# Fitting a minibinder to the protein component of ribonuclease P

How do you grip a surface crowded with positive charge that also exposes hydrophobic side chains and a strand edge? Lysines and arginines invite salt bridges, but those compete with water. Hydrophobic patches need a close fit, and a strand edge needs backbone partners in register. That is the problem posed by the ribonuclease P protein component from Gammaproteobacteria.

Our target: MPTKNKNNSLVECASLKKKNRLLDKKKFDSVFQSPSKTSDKYFTLLFCKNNKSYSRLGLVISKKKCKLAVNRNKIKRIIRESFRTNKNSLNGYDVVVLNKHTTYNGDSSMLRKSLKNHWQKIQG

Our starting minibinder, 87 residues long: EEEEEEEEVEVEVEEGGGEFTIEMSEKQHKLLMRAIDLLTYALKNVKSEEDKEELREVMGILLSGATKKEIKEIIKYLKELIEEINQ

The predicted pose of the binder on its target:
Amino acid sequence: MPTKNKNNSLVECASLKKKNRLLDKKKFDSVFQSPSKTSDKYFTLLFCKNNKSYSRLGLVISKKKCKLAVNRNKIKRIIRESFRTNKNSLNGYDVVVLNKHTTYNGDSSMLRKSLKNHWQKIQG
Amino acid sequence: EEEEEEEEVEVEVEEGGGEFTIEMSEKQHKLLMRAIDLLTYALKNVKSEEDKEELREVMGILLSGATKKEIKEIIKYLKELIEEINQ
Repeated sequence: MPTKNKNNSLVECASLKKKNRLLDKKKFDSVFQSPSKTSDKYFTLLFCKNNKSYSRLGLVISKKKCKLAVNRNKIKRIIRESFRTNKNSLNGYDVVVLNKHTTYNGDSSMLRKSLKNHWQKIQG
Repeated sequence: EEEEEEEEVEVEVEEGGGEFTIEMSEKQHKLLMRAIDLLTYALKNVKSEEDKEELREVMGILLSGATKKEIKEIIKYLKELIEEINQ
């Protein structure tokens, strides 16, 4: 008997033309299982436990059409630096950070404070 | 009917597999954020493990650099599913 579940049709539609995807789902399966979410003015973070002794980071960055690539690189650098300096407390978690448009208007100290607050919420 | 521009999604994966980065247009990013809100709501409220597993696969597609067209299709599906849940 073929499968008749309605959810199979969504997977079939979404799996059409996956040829250009570069991510290996198996490498990030834990992030995808039951992610928790924390959000503020600057960032949304998705996180979950990963059953490992280390942490992993995903970045999802908006390209604002009136901003140069250097501004996006600044935002990425701030996230990576903040993650690196807090990673001992984040071991055992996979985290995906998505920036909001407000990050282009925030100065570095505001962005770092926002990320520290998020890391503390993940840690408990 | 609106004509949609093809968009570019830039994806970088560190060779060790410990980091990825996705860059996308502002419009595509906004659609992605909406899809994530709907998806996390649906995950909290569906009851069957089969539905949960399907939604986890959808999260993987969203976080793997889904195109704007794919995100819109996912949003439509999620809205229909949530309507069923809330009945």

All the structures and binding effects here are computed, and none is measured.

The binder's second strand pairs with the target's strand from Leu57 to Lys63, while its three helices cover the neighbouring surface. We compare each trial with the baseline, the best design so far.

## Trial 1: E73Y

Where E73Y is made, predicted affinity is preserved. In the binder's third helix, Glu73 only grazes the target's Cys13, whereas tyrosine rests against it. The added contact brings no evident benefit, so we keep the baseline.

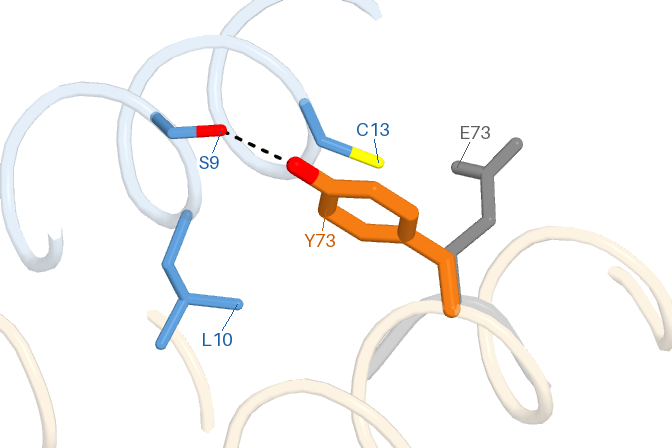
E73Y near target Ser9, Leu10 and Cys13, with the old side chain gray, the new one orange and target residues blue. Only one of the repeated predictions is pictured each time, with dashes for its possible hydrogen bonds; the discussion ignores those that don't recur across predictions.

## Trial 2: L43R

With L43R, modelled binding is essentially unaffected. Leu43, in the binder's first helix, just brushes target Pro35. Arginine lies against Ser34 and Pro35 and hydrogen-bonds to the proline's backbone. But the binder shifts, and although its Glu70 reaches target Leu16, it loses packing on target Val60 and Val96. Gains and losses may cancel, and Leu43 stays.

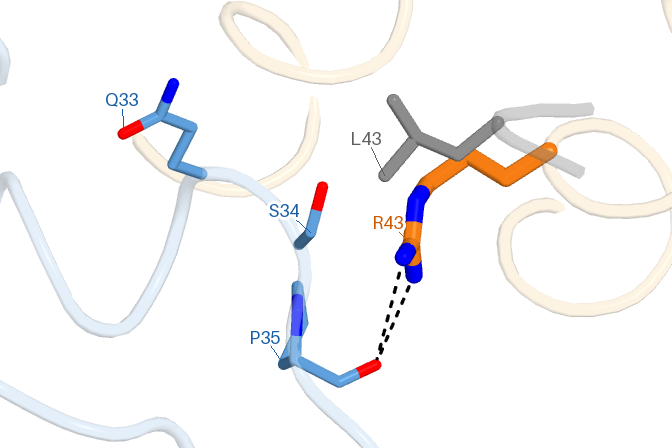
L43R beside target Gln33, Ser34 and Pro35.

## Trial 3: S25W and D37Q

The prediction for S25W with D37Q is severely impaired binding. No reliable pose emerges. Ser25 ends the binder's second strand, close to target Ser62 and Lys63, where tryptophan may not fit. Asp37, in the first helix, has a salt bridge to target Lys37 that neutral glutamine cannot form. Either edit could be responsible, and we drop both.

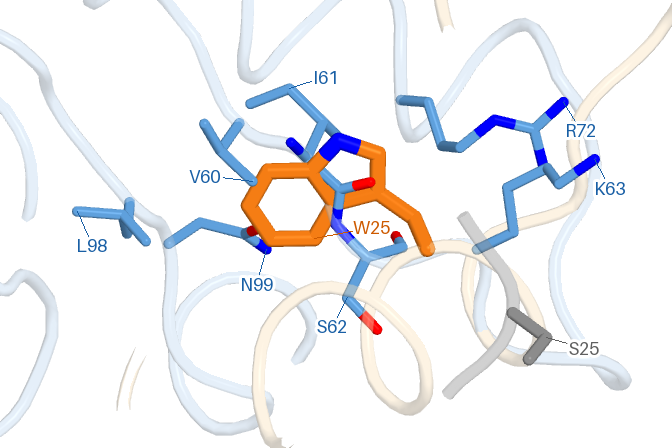
S25W laid onto the baseline pose, near target Ser62, Lys63 and Asn99.

## Trial 4: L43F

The L43F variant shows roughly unchanged predicted binding. The ring covers target Gln33, Ser34 and Pro35, far more than leucine reaches. Again the pose moves, and binder Leu63 loses contact with target Leu46. Extra bulk here seems to buy nothing overall, so the baseline stands.

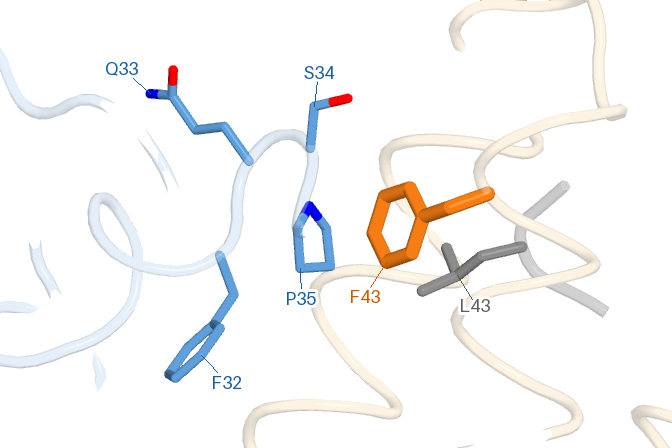
L43F alongside target Phe32 through Pro35.

## Trial 5: F20K and I74V

Where F20K and I74V are made, predicted affinity collapses. We get no trustworthy pose. Phe20, on the binder's pairing strand, nestles against target Leu23, Phe28, Gly58 and Val96, whereas Ile74, in the third helix, hardly meets target Leu10. Burying lysine's charge in that hydrophobic patch is the likelier culprit, though the pair cannot prove it. Neither is kept.

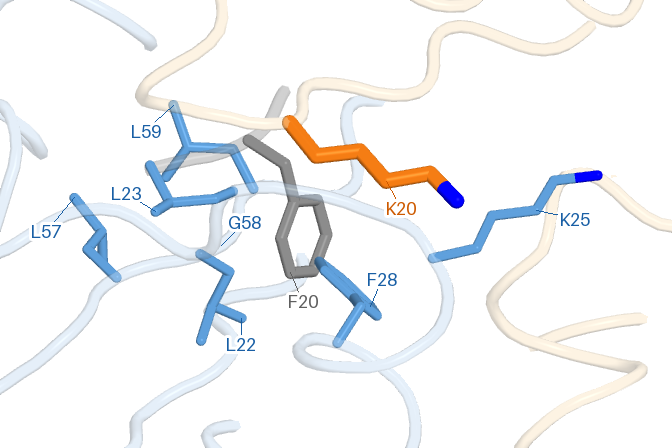
F20K among target Leu23, Phe28 and Gly58.

## Trial 6: E19V and H29Q

With E19V and H29Q, modelled binding suffers badly. The complex has no convincing arrangement. Valine cannot keep the salt bridge from the binder's strand residue Glu19 to target Arg80. Glutamine replaces the ring of His29, in the first helix, which packs against target Val60 and Ser62 and hydrogen-bonds to Asn99's backbone. Either loss could matter, and both edits are discarded.

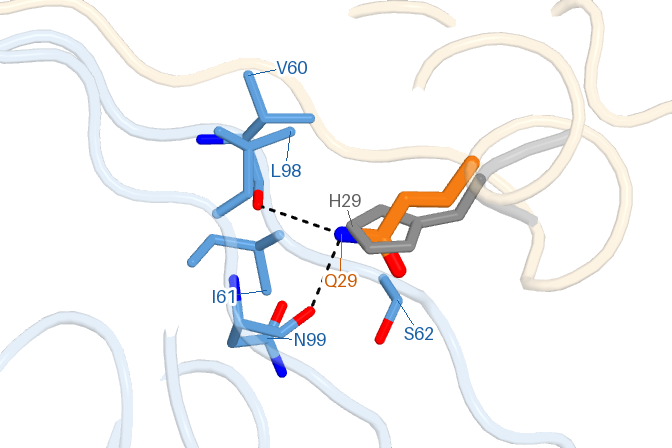
H29Q near target Val60, Ser62 and Asn99.

## Trial 7: E23D

For E23D, we get a prediction of greatly impaired binding. From the binder's second strand, Glu23 lies against target Lys63 and forms salt bridges with Arg72 and Lys76. Aspartate keeps the charge but is one methylene shorter, and no dependable pose results. Reach appears to matter, so Glu23 stays.

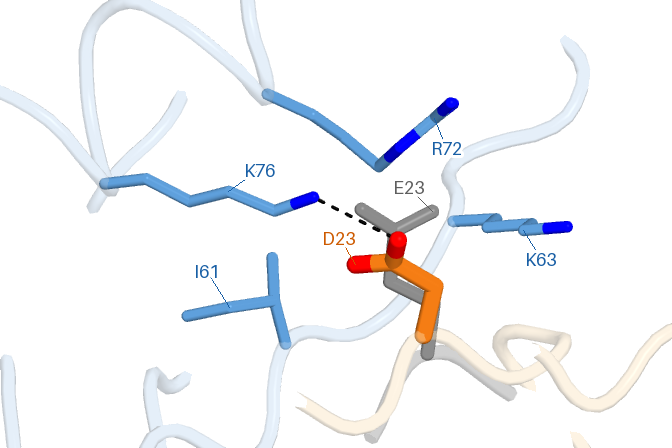
E23D facing target Lys63, Arg72 and Lys76.

## Trial 8: E54K

The E54K variant shows better predicted binding. Glu54, in the binder's second helix, packs against target Asn7, which lysine scarcely touches. Elsewhere, binder Glu19 gains contact with target Leu59. These small changes do not really explain why adding positive charge helps against so basic a target. E54K enters the baseline.

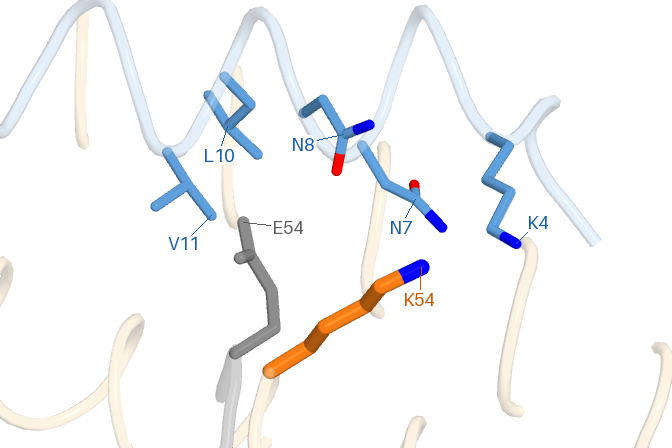
E54K near target Lys4, Asn7 and Leu10.

## Trial 9: E23D with Lys54 in place

Where E23D is made on this new baseline, predicted affinity drops. This time we have a pose to inspect. Aspartate keeps the contact with target Lys63 and the salt bridge to Lys76, but loses Arg72. Binder Thr21 now leans on Lys76, evidently without compensating. This supports the idea that length matters, and we retain glutamate.

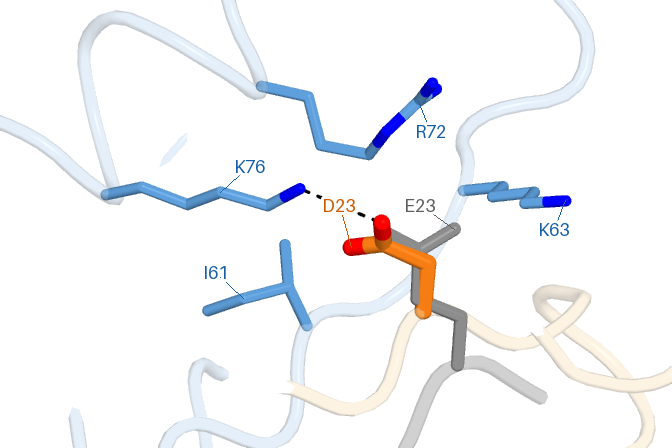
E23D in the Lys54 design, with target Ile61, Lys63, Arg72 and Lys76.

## Trial 10: F20Y and G60Y

With F20Y and G60Y, modelled binding improves. Binder Tyr20 keeps the strand pairing and the hydrophobic contacts, apart from target Val96. In the second helix, Gly60 offers almost nothing to target Lys25 and Phe32. Tyrosine packs against both and against Arg21, and hydrogen-bonds to Leu23's backbone.

Binder Glu57 also gains a salt bridge to target Lys25, while packing on target Leu46 and Ala14 diminishes. Filling the space above glycine is an appealing explanation, but the edits are not separated. Both go forward.

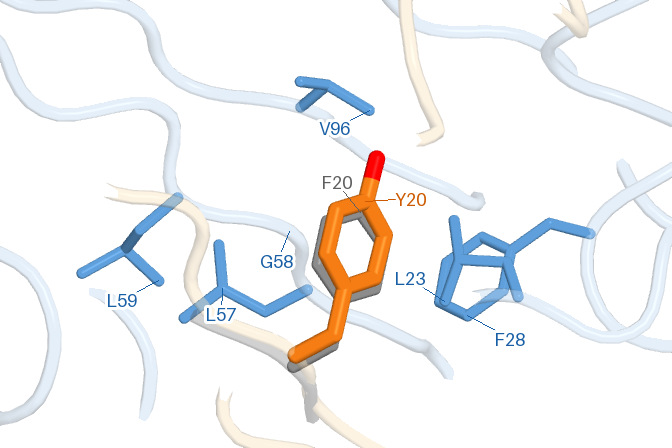
F20Y among target Leu23, Phe28, Gly58 and Val96.

## Trial 11: E8L

The computed result for E8L is impaired binding. Neither glutamate nor leucine at this binder loop position makes lasting contact with the target, so contacts offer no explanation. Perhaps losing negative charge weakens long-range attraction. We keep Glu8.

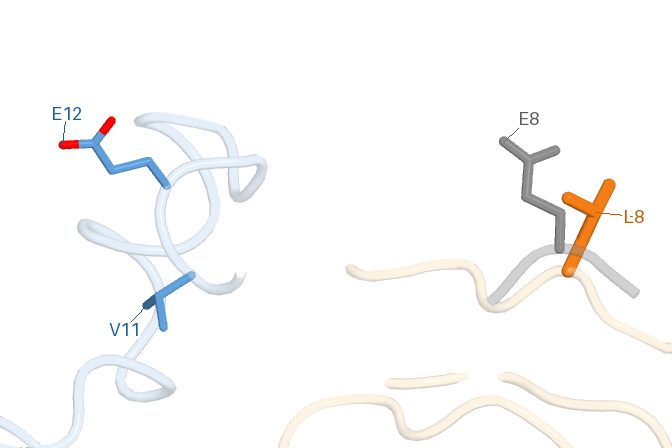
E8L with target Val11 and Glu12.

## Trial 12: H29V and R56L

The variant with H29V and R56L shows far poorer predicted binding. Binder Val29 still touches target Ser62, but loses Val60 and the hydrogen bond to Asn99's backbone. In the second helix, replacing Arg56 with leucine gives up a hydrogen bond to target Gln33's backbone and adds packing on Phe32. New contacts with target Pro35, Leu10 and Ala14 do not rescue it. The lost hydrogen bonds may be the cost, and both edits are dropped.

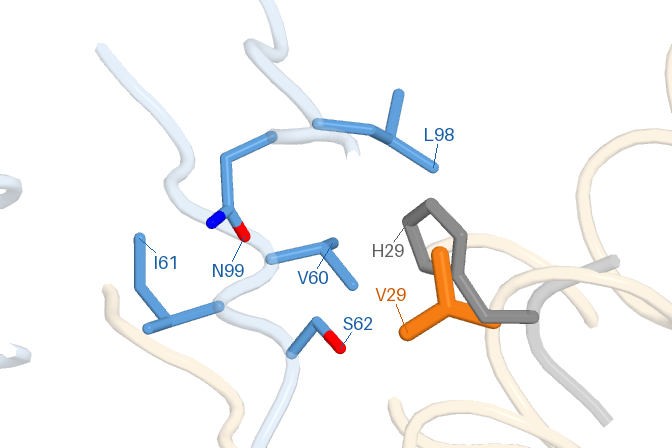
H29V beside target Val60, Ser62 and Asn99.

## Trial 13: V13E and Y20F

Where V13E and Y20F are made, predicted affinity falls. In the binder's first strand, Val13 skims target Leu22, while glutamate lies against Leu23. Phe20 regains target Val96, and binder Ile61 regains Ala14. A charge beside leucine may be unfavorable, or tyrosine's hydroxyl may be useful; we cannot tell which. The baseline holds.

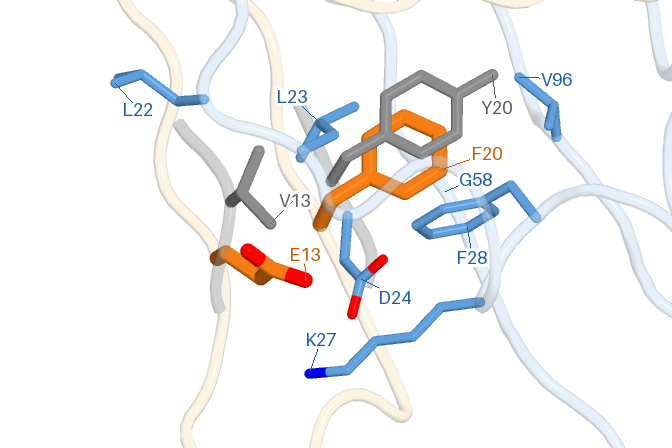
Y20F and V13E near target Leu22, Leu23, Phe28 and Val96.

## Trial 14: L63W

With L63W, modelled binding suffers heavily. Leu63, in the binder's second helix, sits against target Phe32, Leu46 and Val96. Tryptophan keeps these and adds Leu22 and Val60. However, binder Glu57 loses its salt bridge to target Lys25, and binder Tyr60 loses its hold on Arg21 and Leu23's backbone. The larger ring probably wedges its neighbours away, so leucine stays.

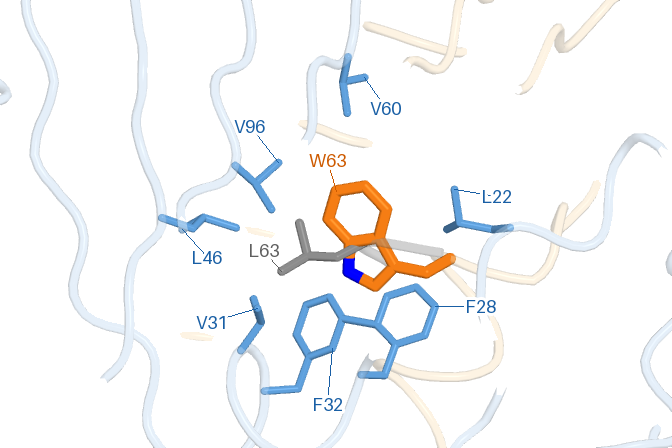
L63W among target Leu22, Phe32, Leu46, Val60 and Val96.

## Trial 15: E10D and L43Q

The prediction for E10D with L43Q is improved binding. In the binder's first strand, Asp10 preserves glutamate's salt bridge to target Lys63. Gln43 hydrogen-bonds to the backbone of target Phe32 and Gln33, where leucine has no stable contact. Binder Arg56 trades its own bond to Gln33 for a salt bridge with Asp29, and binder Ile61 reaches target Leu16.

Glutamine's amide may suit this backbone better than arginine or phenylalanine, though Asp10 could also contribute. Both edits join the baseline.

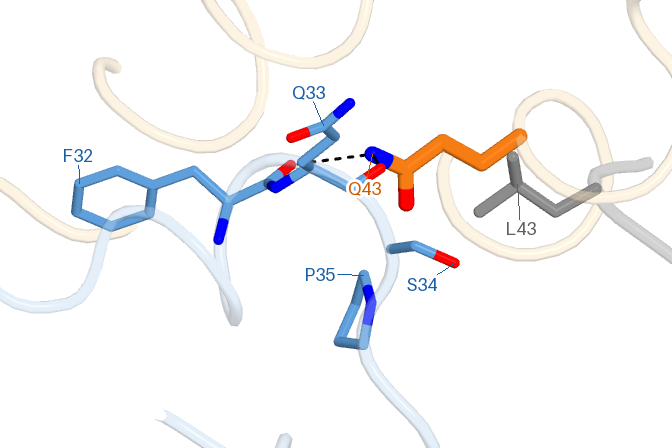
L43Q beside target Phe32, Gln33, Ser34 and Pro35.

## Trial 16: R56A and Y77W

The variant with R56A and Y77W shows about the same predicted binding. Binder Ala56 still touches target Gln33, but loses Phe32 and the Asp29 salt bridge. In the third helix, Trp77 extends tyrosine's contact with target Leu10 to Ser9. Either the effects offset or both are small, and neither edit is adopted.

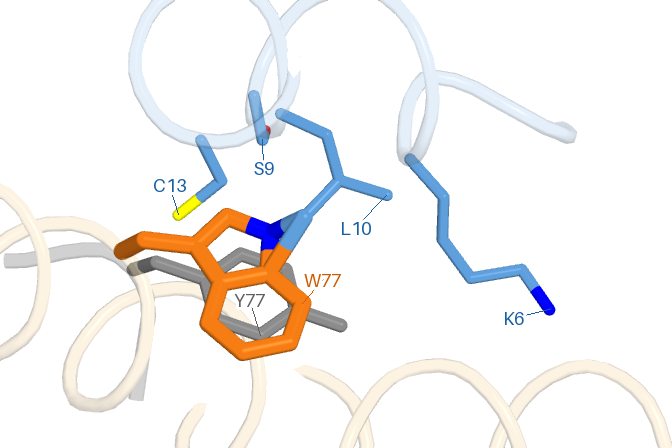
Y77W near target Lys6, Ser9, Leu10 and Cys13.

## What this target wants

The best design carries E10D, F20Y, L43Q, E54K and G60Y. It is predicted to bind far better than the start, with a confidently modelled interface.

Its sequence: EEEEEEEEVDVEVEEGGGEYTIEMSEKQHKLLMRAIDLLTYAQKNVKSEEDKEKLREVMYILLSGATKKEIKEIIKYLKELIEEINQ

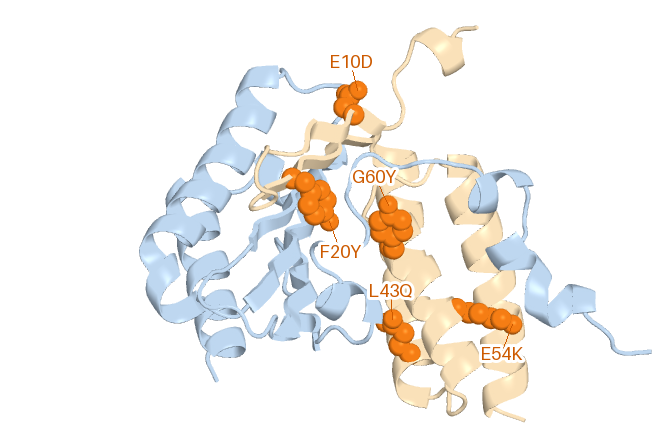
The final complex, with the target pale blue, the binder pale orange and side chains that differ from the start as orange spheres.

The predictions favor a binder strand paired along target Leu57 to Lys63, with acids placed to reach basic partners. The clearest case is binder Glu23, which spans target Arg72 and Lys76. Binder Glu19 and Asp37 also appear worth keeping, as does His29, although each was replaced only alongside another edit.

For the hydrophobic surface, they favor an aromatic ring at binder position 20, against target Leu23 and Phe28, and leucine at 63, against Phe32, Leu46 and Val96. The best design adds tyrosine at 60 and glutamine at 43, both bonding to target backbone. Lysine at 54 and glutamate at 8 are preferred for reasons the contacts leave open.

They disfavor shortening Glu23, enlarging Leu63 to tryptophan and, less certainly, putting a charge at 20 or bulk at 25. Extra contact alone earns little in these predictions, especially when it displaces interactions already in place.